How does a small protein hold on to a surface that mixes greasy side chains with charged ones, spread over strands and loops? It has to cover the nonpolar parts while leaving polar groups access to water or a partner. That is the problem posed by this site on a CheW-like domain-containing protein from Undibacterium. Every structure and binding effect described here is computed, not measured.

Target sequence: MSSANAWLLDVGDGRQVAIGQRELIQIMDAQDSFEVPLAPAHMREIIFWQKHAVPVMQLPVRLGGRACTGNILALVAFHDAVSNTAGLGAIHLAAPPVRVLVDDNQASSLDEAGWEGMAISCFEQQGQSIPVLDLSRLFSAAH

The starting binder, 63 residues long, has an extended N-terminal loop followed by two helices: MEREFRFNDFDLEIPVDEEDEINKEKLRRFFLRIFGPYLKENPEEAFERFVESLERRGIKIRD

## Step 1: R6D and D17I

Binder R6 makes a backbone hydrogen bond to target S121, and D17 rests against target K51. What happens to binding with R6D and D17I?

It probably stays level. The binder shifts, and D6 finds no lasting partner. I17 contacts target F48 and K51 and pairs backbones with K51, so gains and losses may cancel. The starting design remains the running best.

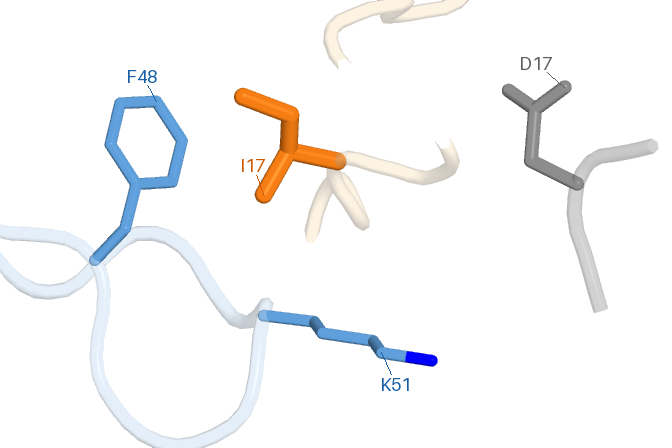
D17I beside target F48 and K51, with the old side chain gray, the new one orange and target residues blue. These views use one predicted model apiece and draw its polar contacts as dashes; the text counts only contacts that most of the models share.

## Step 2: R3Q and D20E

Binder R3 lies against target S108 and S109, while D20 has a backbone hydrogen bond to target K51. Are R3Q and D20E harmful or helpful?

Neither, the prediction suggests. Q3 only grazes target A107, and E20 keeps the bond to K51, as suits a conservative change. Neither is kept.

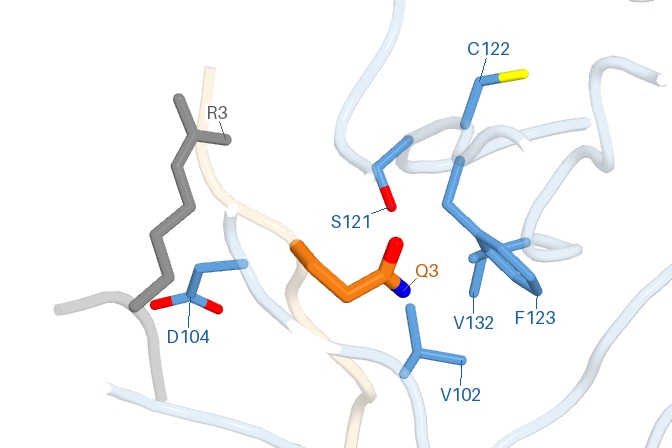
R3Q, with target V102, D104, S121 and F123 among the residues drawn.

## Step 3: D11F and P15S

Binder D11 forms a salt bridge with target R22, and P15 a backbone hydrogen bond with target H52. Would a variant with D11F and P15S bind better or worse than the running best?

Worse; predicted binding drops. The binder shifts, F11 meets target L88, and S15 merely brushes target K51. One greasy contact may not repay two lost polar interactions, and the pair is dropped.

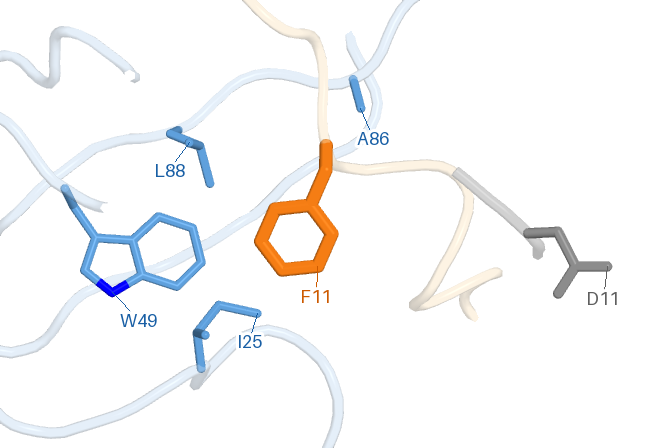
D11F near target I25, W49, A86 and L88.

## Step 4: I14Y and D17I

Binder I14 sits against target I25, W49 and L88, and D17 against target K51. Would I14Y and D17I make the binder better?

Probably, yes, and this becomes the running best. The binder shifts, leaving Y14 in faint contact with target H52. Binder V16 and I17 both touch target F48 and hydrogen-bond to the K51 backbone, plausibly fastening the loop like an added strand. D17I brought no net gain alongside R6D, so its share of the credit is uncertain.

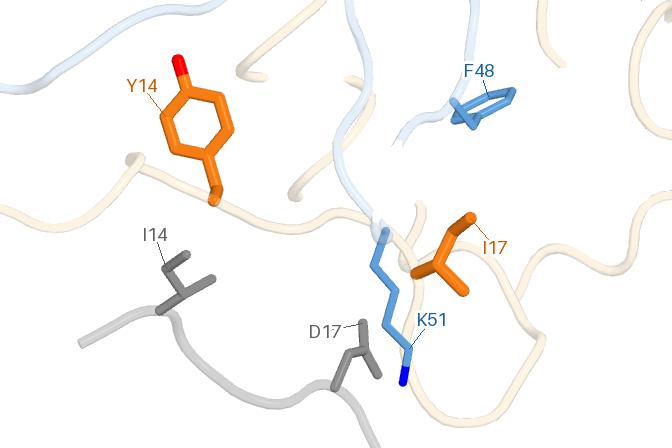
I14Y and D17I, with target F48 and K51.

## Step 5: R3A and D11S

Binder R3 now has no stable partner, and D11 only skims target T85 and A86. How does binding respond to R3A and D11S?

It is predicted to stay level. A3 is also free of the target, and S11 just reaches A86. These side chains seem to contribute little here, and the running best stands.

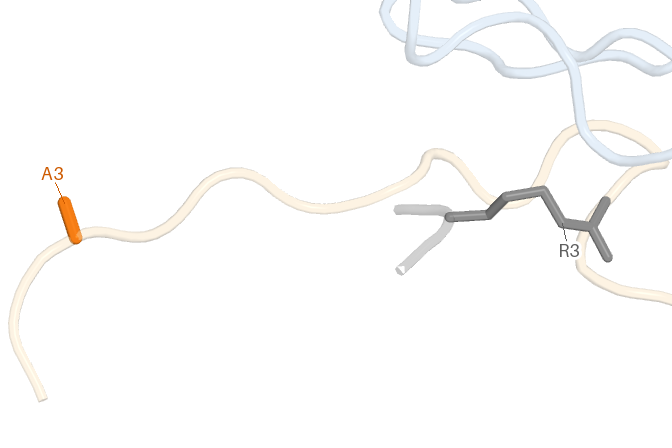
R3A, with no target residue near enough to draw.

## Step 6: F35N and A46V

Binder F35, in the first helix, nestles among target V36, A39, M43 and I46. Binder A46, in the second, grazes target P37 and L38. Do F35N and A46V help or harm?

They apparently do great harm in the model and are discarded. V46 gains a firmer contact with target P37, but N35 hardly reaches the hydrophobic patch, and binder I34 and Y38 lose target M43. A small polar amide is probably a poor replacement for a ring here, though V46 may also contribute.

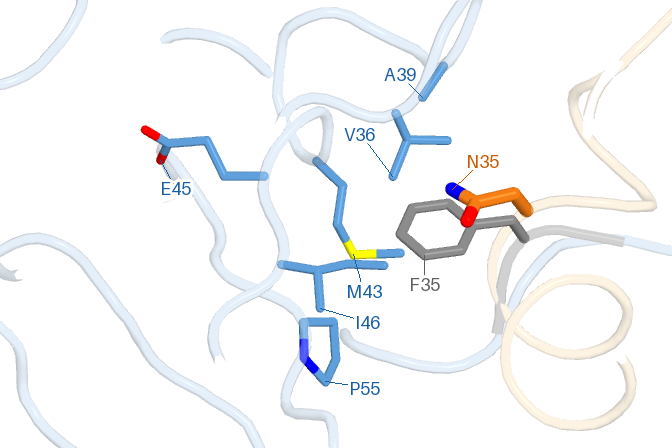
F35N among target V36, A39, M43, E45, I46 and P55.

## Step 7: I17A and F35H

Binder I17 holds target F48 and K51, while F35 covers the patch around target V36 and M43. If you ordered the I17A and F35H variant, should you expect stronger or weaker binding?

Weaker, by prediction, so the running best stays. The binder shifts, A17 lets go, and H35 retains only target V36 and I46. Both substitutions remove hydrophobic contact, and either could be responsible.

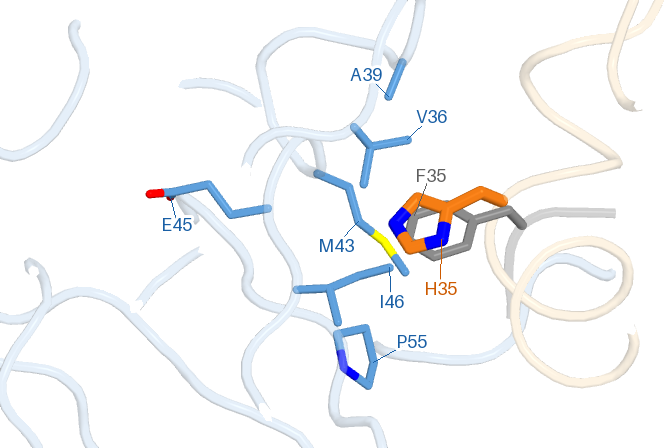
F35H with target V36, A39, M43, E45, I46 and P55.

## Step 8: F10E and Y14V

Binder F10 has no consistent contact at this point, and Y14 lightly touches target H52. Would F10E and Y14V be an improvement?

Probably not; the variant looks far worse and is set aside. E10 stays unengaged, V14 settles against H52, and binder V16 loses target F48. The loop may have rearranged unfavorably, but the contacts hardly explain so large a drop.

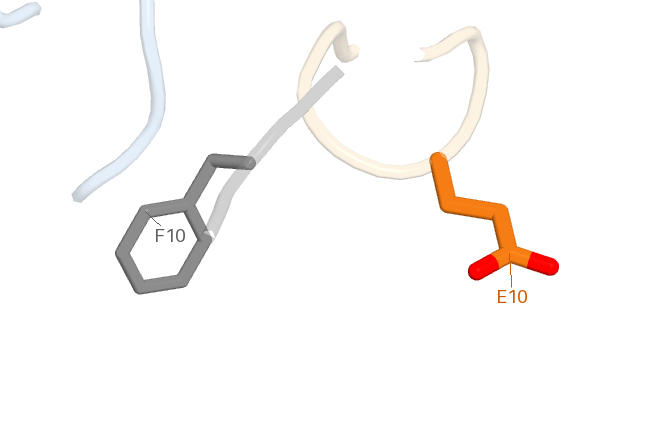
F10E, with no target residue within drawing range.

## Step 9: L12F and P15L

Binder L12 contacts target H52, A86 and L88, and P15 contacts target K51 and H52. What becomes of binding with L12F and P15L?

It probably improves, and both join the running best. F12 has no lasting contact, while L15 keeps the proline's partners. New backbone hydrogen bonds link binder D11 to target A86 and binder Y14 to target A53. Removing a proline may let the loop lie better, although the two substitutions cannot be separated.

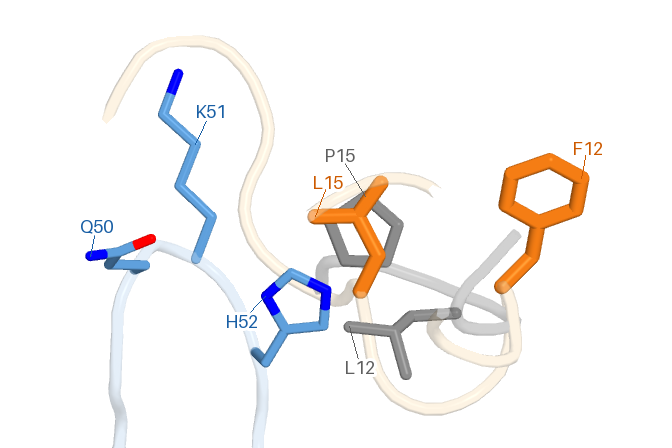
L12F and P15L, with target Q50, K51 and H52.

## Step 10: Y14F and R57N

Binder Y14 now lies against target H52, G87 and L88 and pairs backbones with A53. Binder R57 leans on target F34 and hydrogen-bonds to the S33 backbone. Are Y14F and R57N helpful or harmful?

Very harmful, according to the prediction, and neither is kept. The binder shifts, F14 disengages, and binder L15 loses its partners. N57 still touches F34 but lacks the bond to S33. The tyrosine hydroxyl, the arginine's reach or both may matter.

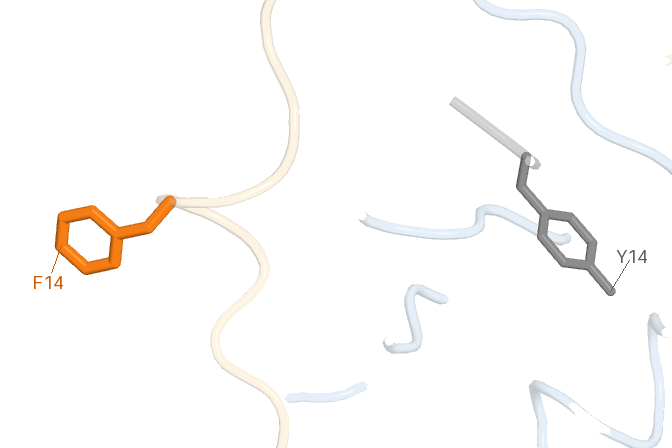
Y14F, with no target residue close enough to show.

## Step 11: P37Y and F50Y

Binder P37 touches target A141, and F50 sits against target E35, V36, P37 and I46. Would the P37Y and F50Y variant bind better or worse?

Far worse, it is predicted, and the running best is unchanged. The model cannot place this binder reliably, so its contacts are unknown. A buried hydroxyl at position 50 or an altered helix at 37 could be to blame.

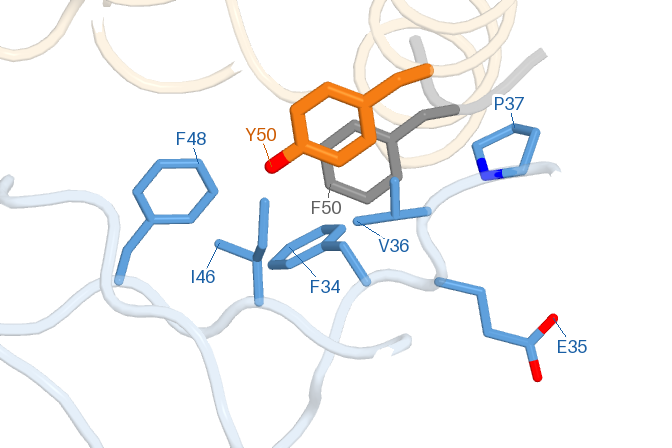
F50Y with target F34, E35, V36, P37, I46 and F48.

## Step 12: F5R and F10E

Binder F5 contacts target A77, F78 and A86, while F10 now contacts target W49, A77, A86 and L88. Would F5R and F10E make a better binder?

Probably not; it looks unchanged, and they are not adopted. R5 only brushes target R22 and H79, and E10 brushes A86. Despite their many contacts, both rings appear dispensable in this design. That also casts suspicion on Y14V in step 8, though the loop has since changed.

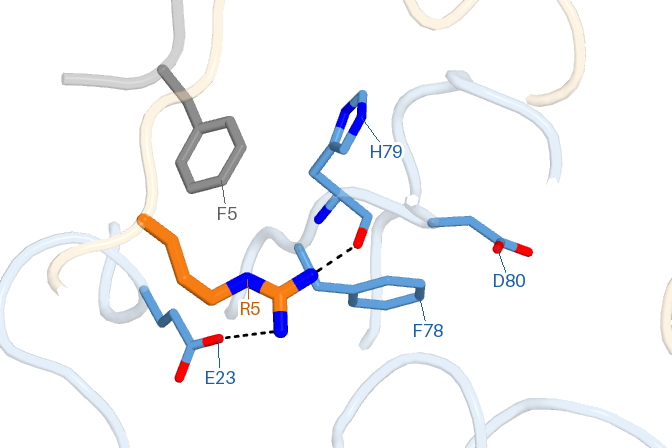
F5R near target E23, F78, H79 and D80.

## Step 13: L54E and I59Q

Binder L54 rests on target F34 and F48, and I59 on target F34. What do L54E and I59Q do to binding?

It probably deteriorates sharply, so they are dropped. The binder adopts a different pose, with E54 against F48, Q59 grazing F48 and K51, and neither on F34. Polar side chains are presumably poor covers for these target rings.

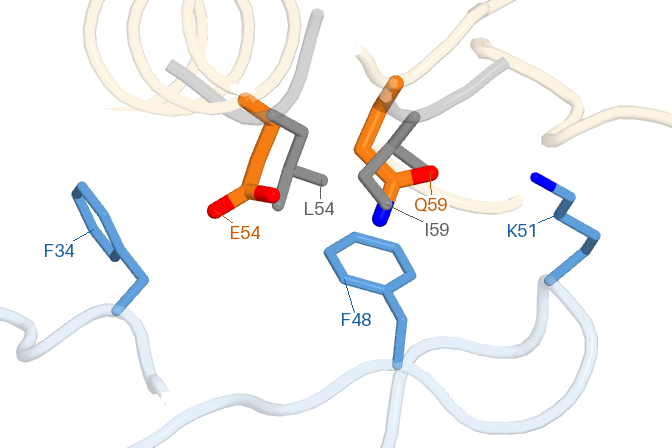
L54E and I59Q with target F34, F48 and K51.

## Step 14: L27I and R57I

Binder L27 lightly touches target F48, and R57 engages target S33 and F34. Are L27I and R57I harmful or helpful?

Severely harmful, apparently: the prediction yields no trustworthy placement, and the running best stands. Isoleucine cannot make arginine's side-chain hydrogen bond, and its branching may disturb either helix. Both variants lacking R57 fare badly, but each carries a second substitution.

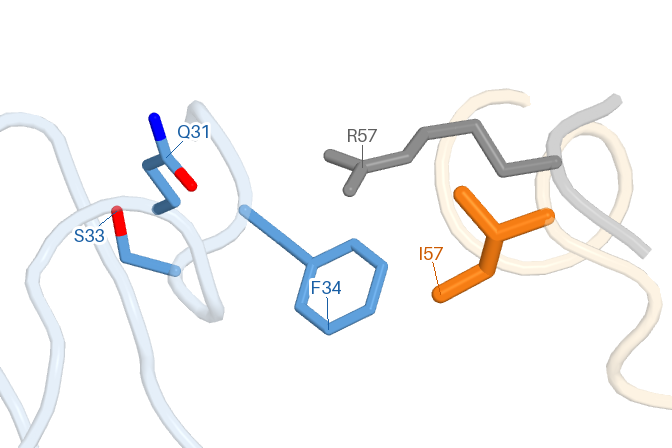
R57I beside target Q31, S33 and F34.

## Step 15: F5L and F10H

Binder F5 and F10 still share the surface around target A77 and A86. With F5L and F10H, would you expect tighter or looser binding?

Neither; it is predicted to be about the same, and nothing is carried forward. Both new residues leave the target, while binder F12 moves onto A77. A neighboring ring may be compensating.

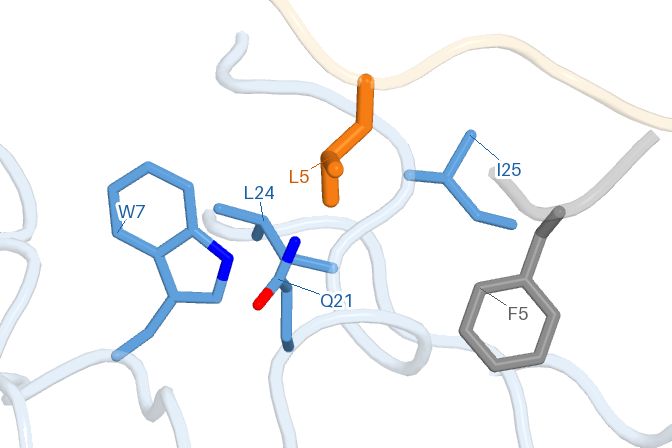
F5L with target W7, Q21, L24 and I25.

## Step 16: E4P

Binder E4 makes only glancing contact with target R22. Would E4P make the binder better?

Probably, yes, and it enters the running best. P4 has no steady partner itself, but binder E2 gains a salt bridge to R22 and F5 settles against that same arginine. Proline restricts the backbone and may hold these neighbors in position.

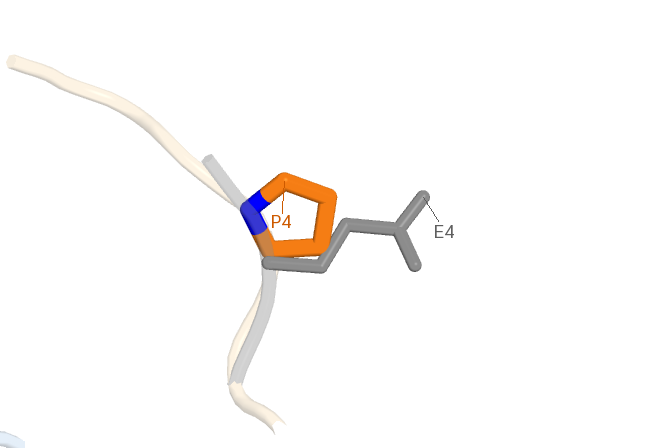
E4P, with no target residue close enough to draw.

## Step 17: F5Y and F7I

Binder F5 now contacts target R22, I25, A77, F78 and A86, and F7 contacts target H52. What happens to binding with F5Y and F7I?

It probably deteriorates, and the pair is discarded. The binder shifts, both residues disengage, and binder E2 and R3 lose their bonds to R22. The N-terminal segment may be more selective now that it carries P4, though F7I alone could explain the loss.

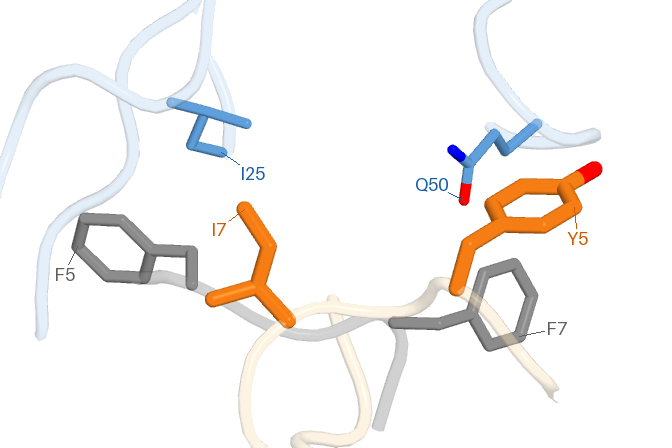
F5Y and F7I with target I25 and Q50.

## Step 18: F10L and F35L

Binder F10 lies against target W49, A77, A86 and L88, and F35 against target V36, A39, M43 and I46. Do F10L and F35L help or harm?

They appear harmful in the model and are not kept. L10 trades W49 and A77 for target H52, L35 misses A39, and the binder's bonds to target R22 disappear. Leucine may be too small at one or both positions.

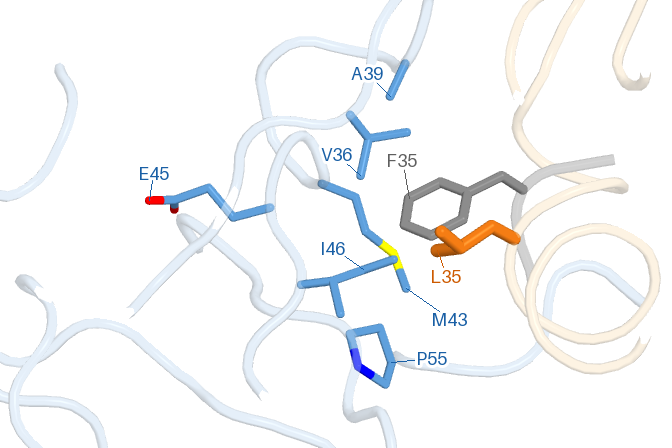
F35L among target V36, A39, M43, E45, I46 and P55.

## What this target asks of a binder

The best design carries E4P, L12F, I14Y, P15L and D17I. It is predicted to bind far better than the start, with a confidently modelled interface.

Final sequence: MERPFRFNDFDFEYLVIEEDEINKEKLRRFFLRIFGPYLKENPEEAFERFVESLERRGIKIRD

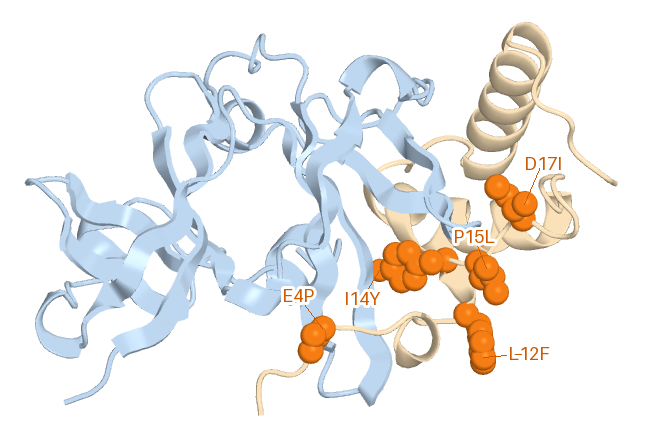
The final complex, with the target pale blue, the binder pale orange and the substituted side chains as orange spheres.

The predictions favor broad hydrophobic cover from the binder's helical region: F35 over target V36, A39, M43 and I46, F50 beside target P37, and L54 and I59 against target F34. Binder R57 adds a long hydrogen-bond donor for the target S33 backbone.

They also favor a loop that pairs backbones with target K51, A53 and A86. Tyrosine suits binder position 14, where it hydrogen-bonds to the target L88 backbone, and nonpolar side chains suit 15 to 17, with V16 and I17 against target F48. Proline at binder position 4 seems to help E2 and F5 engage target R22, while the rings at 5 and 10 look replaceable, at least without that proline.

Since nearly all substitutions came in pairs, most single-position lessons are inferences. Still, the predictions argue against shrinking binder F35, putting polar groups at 50, 54 or 59, and replacing Y14 or R57.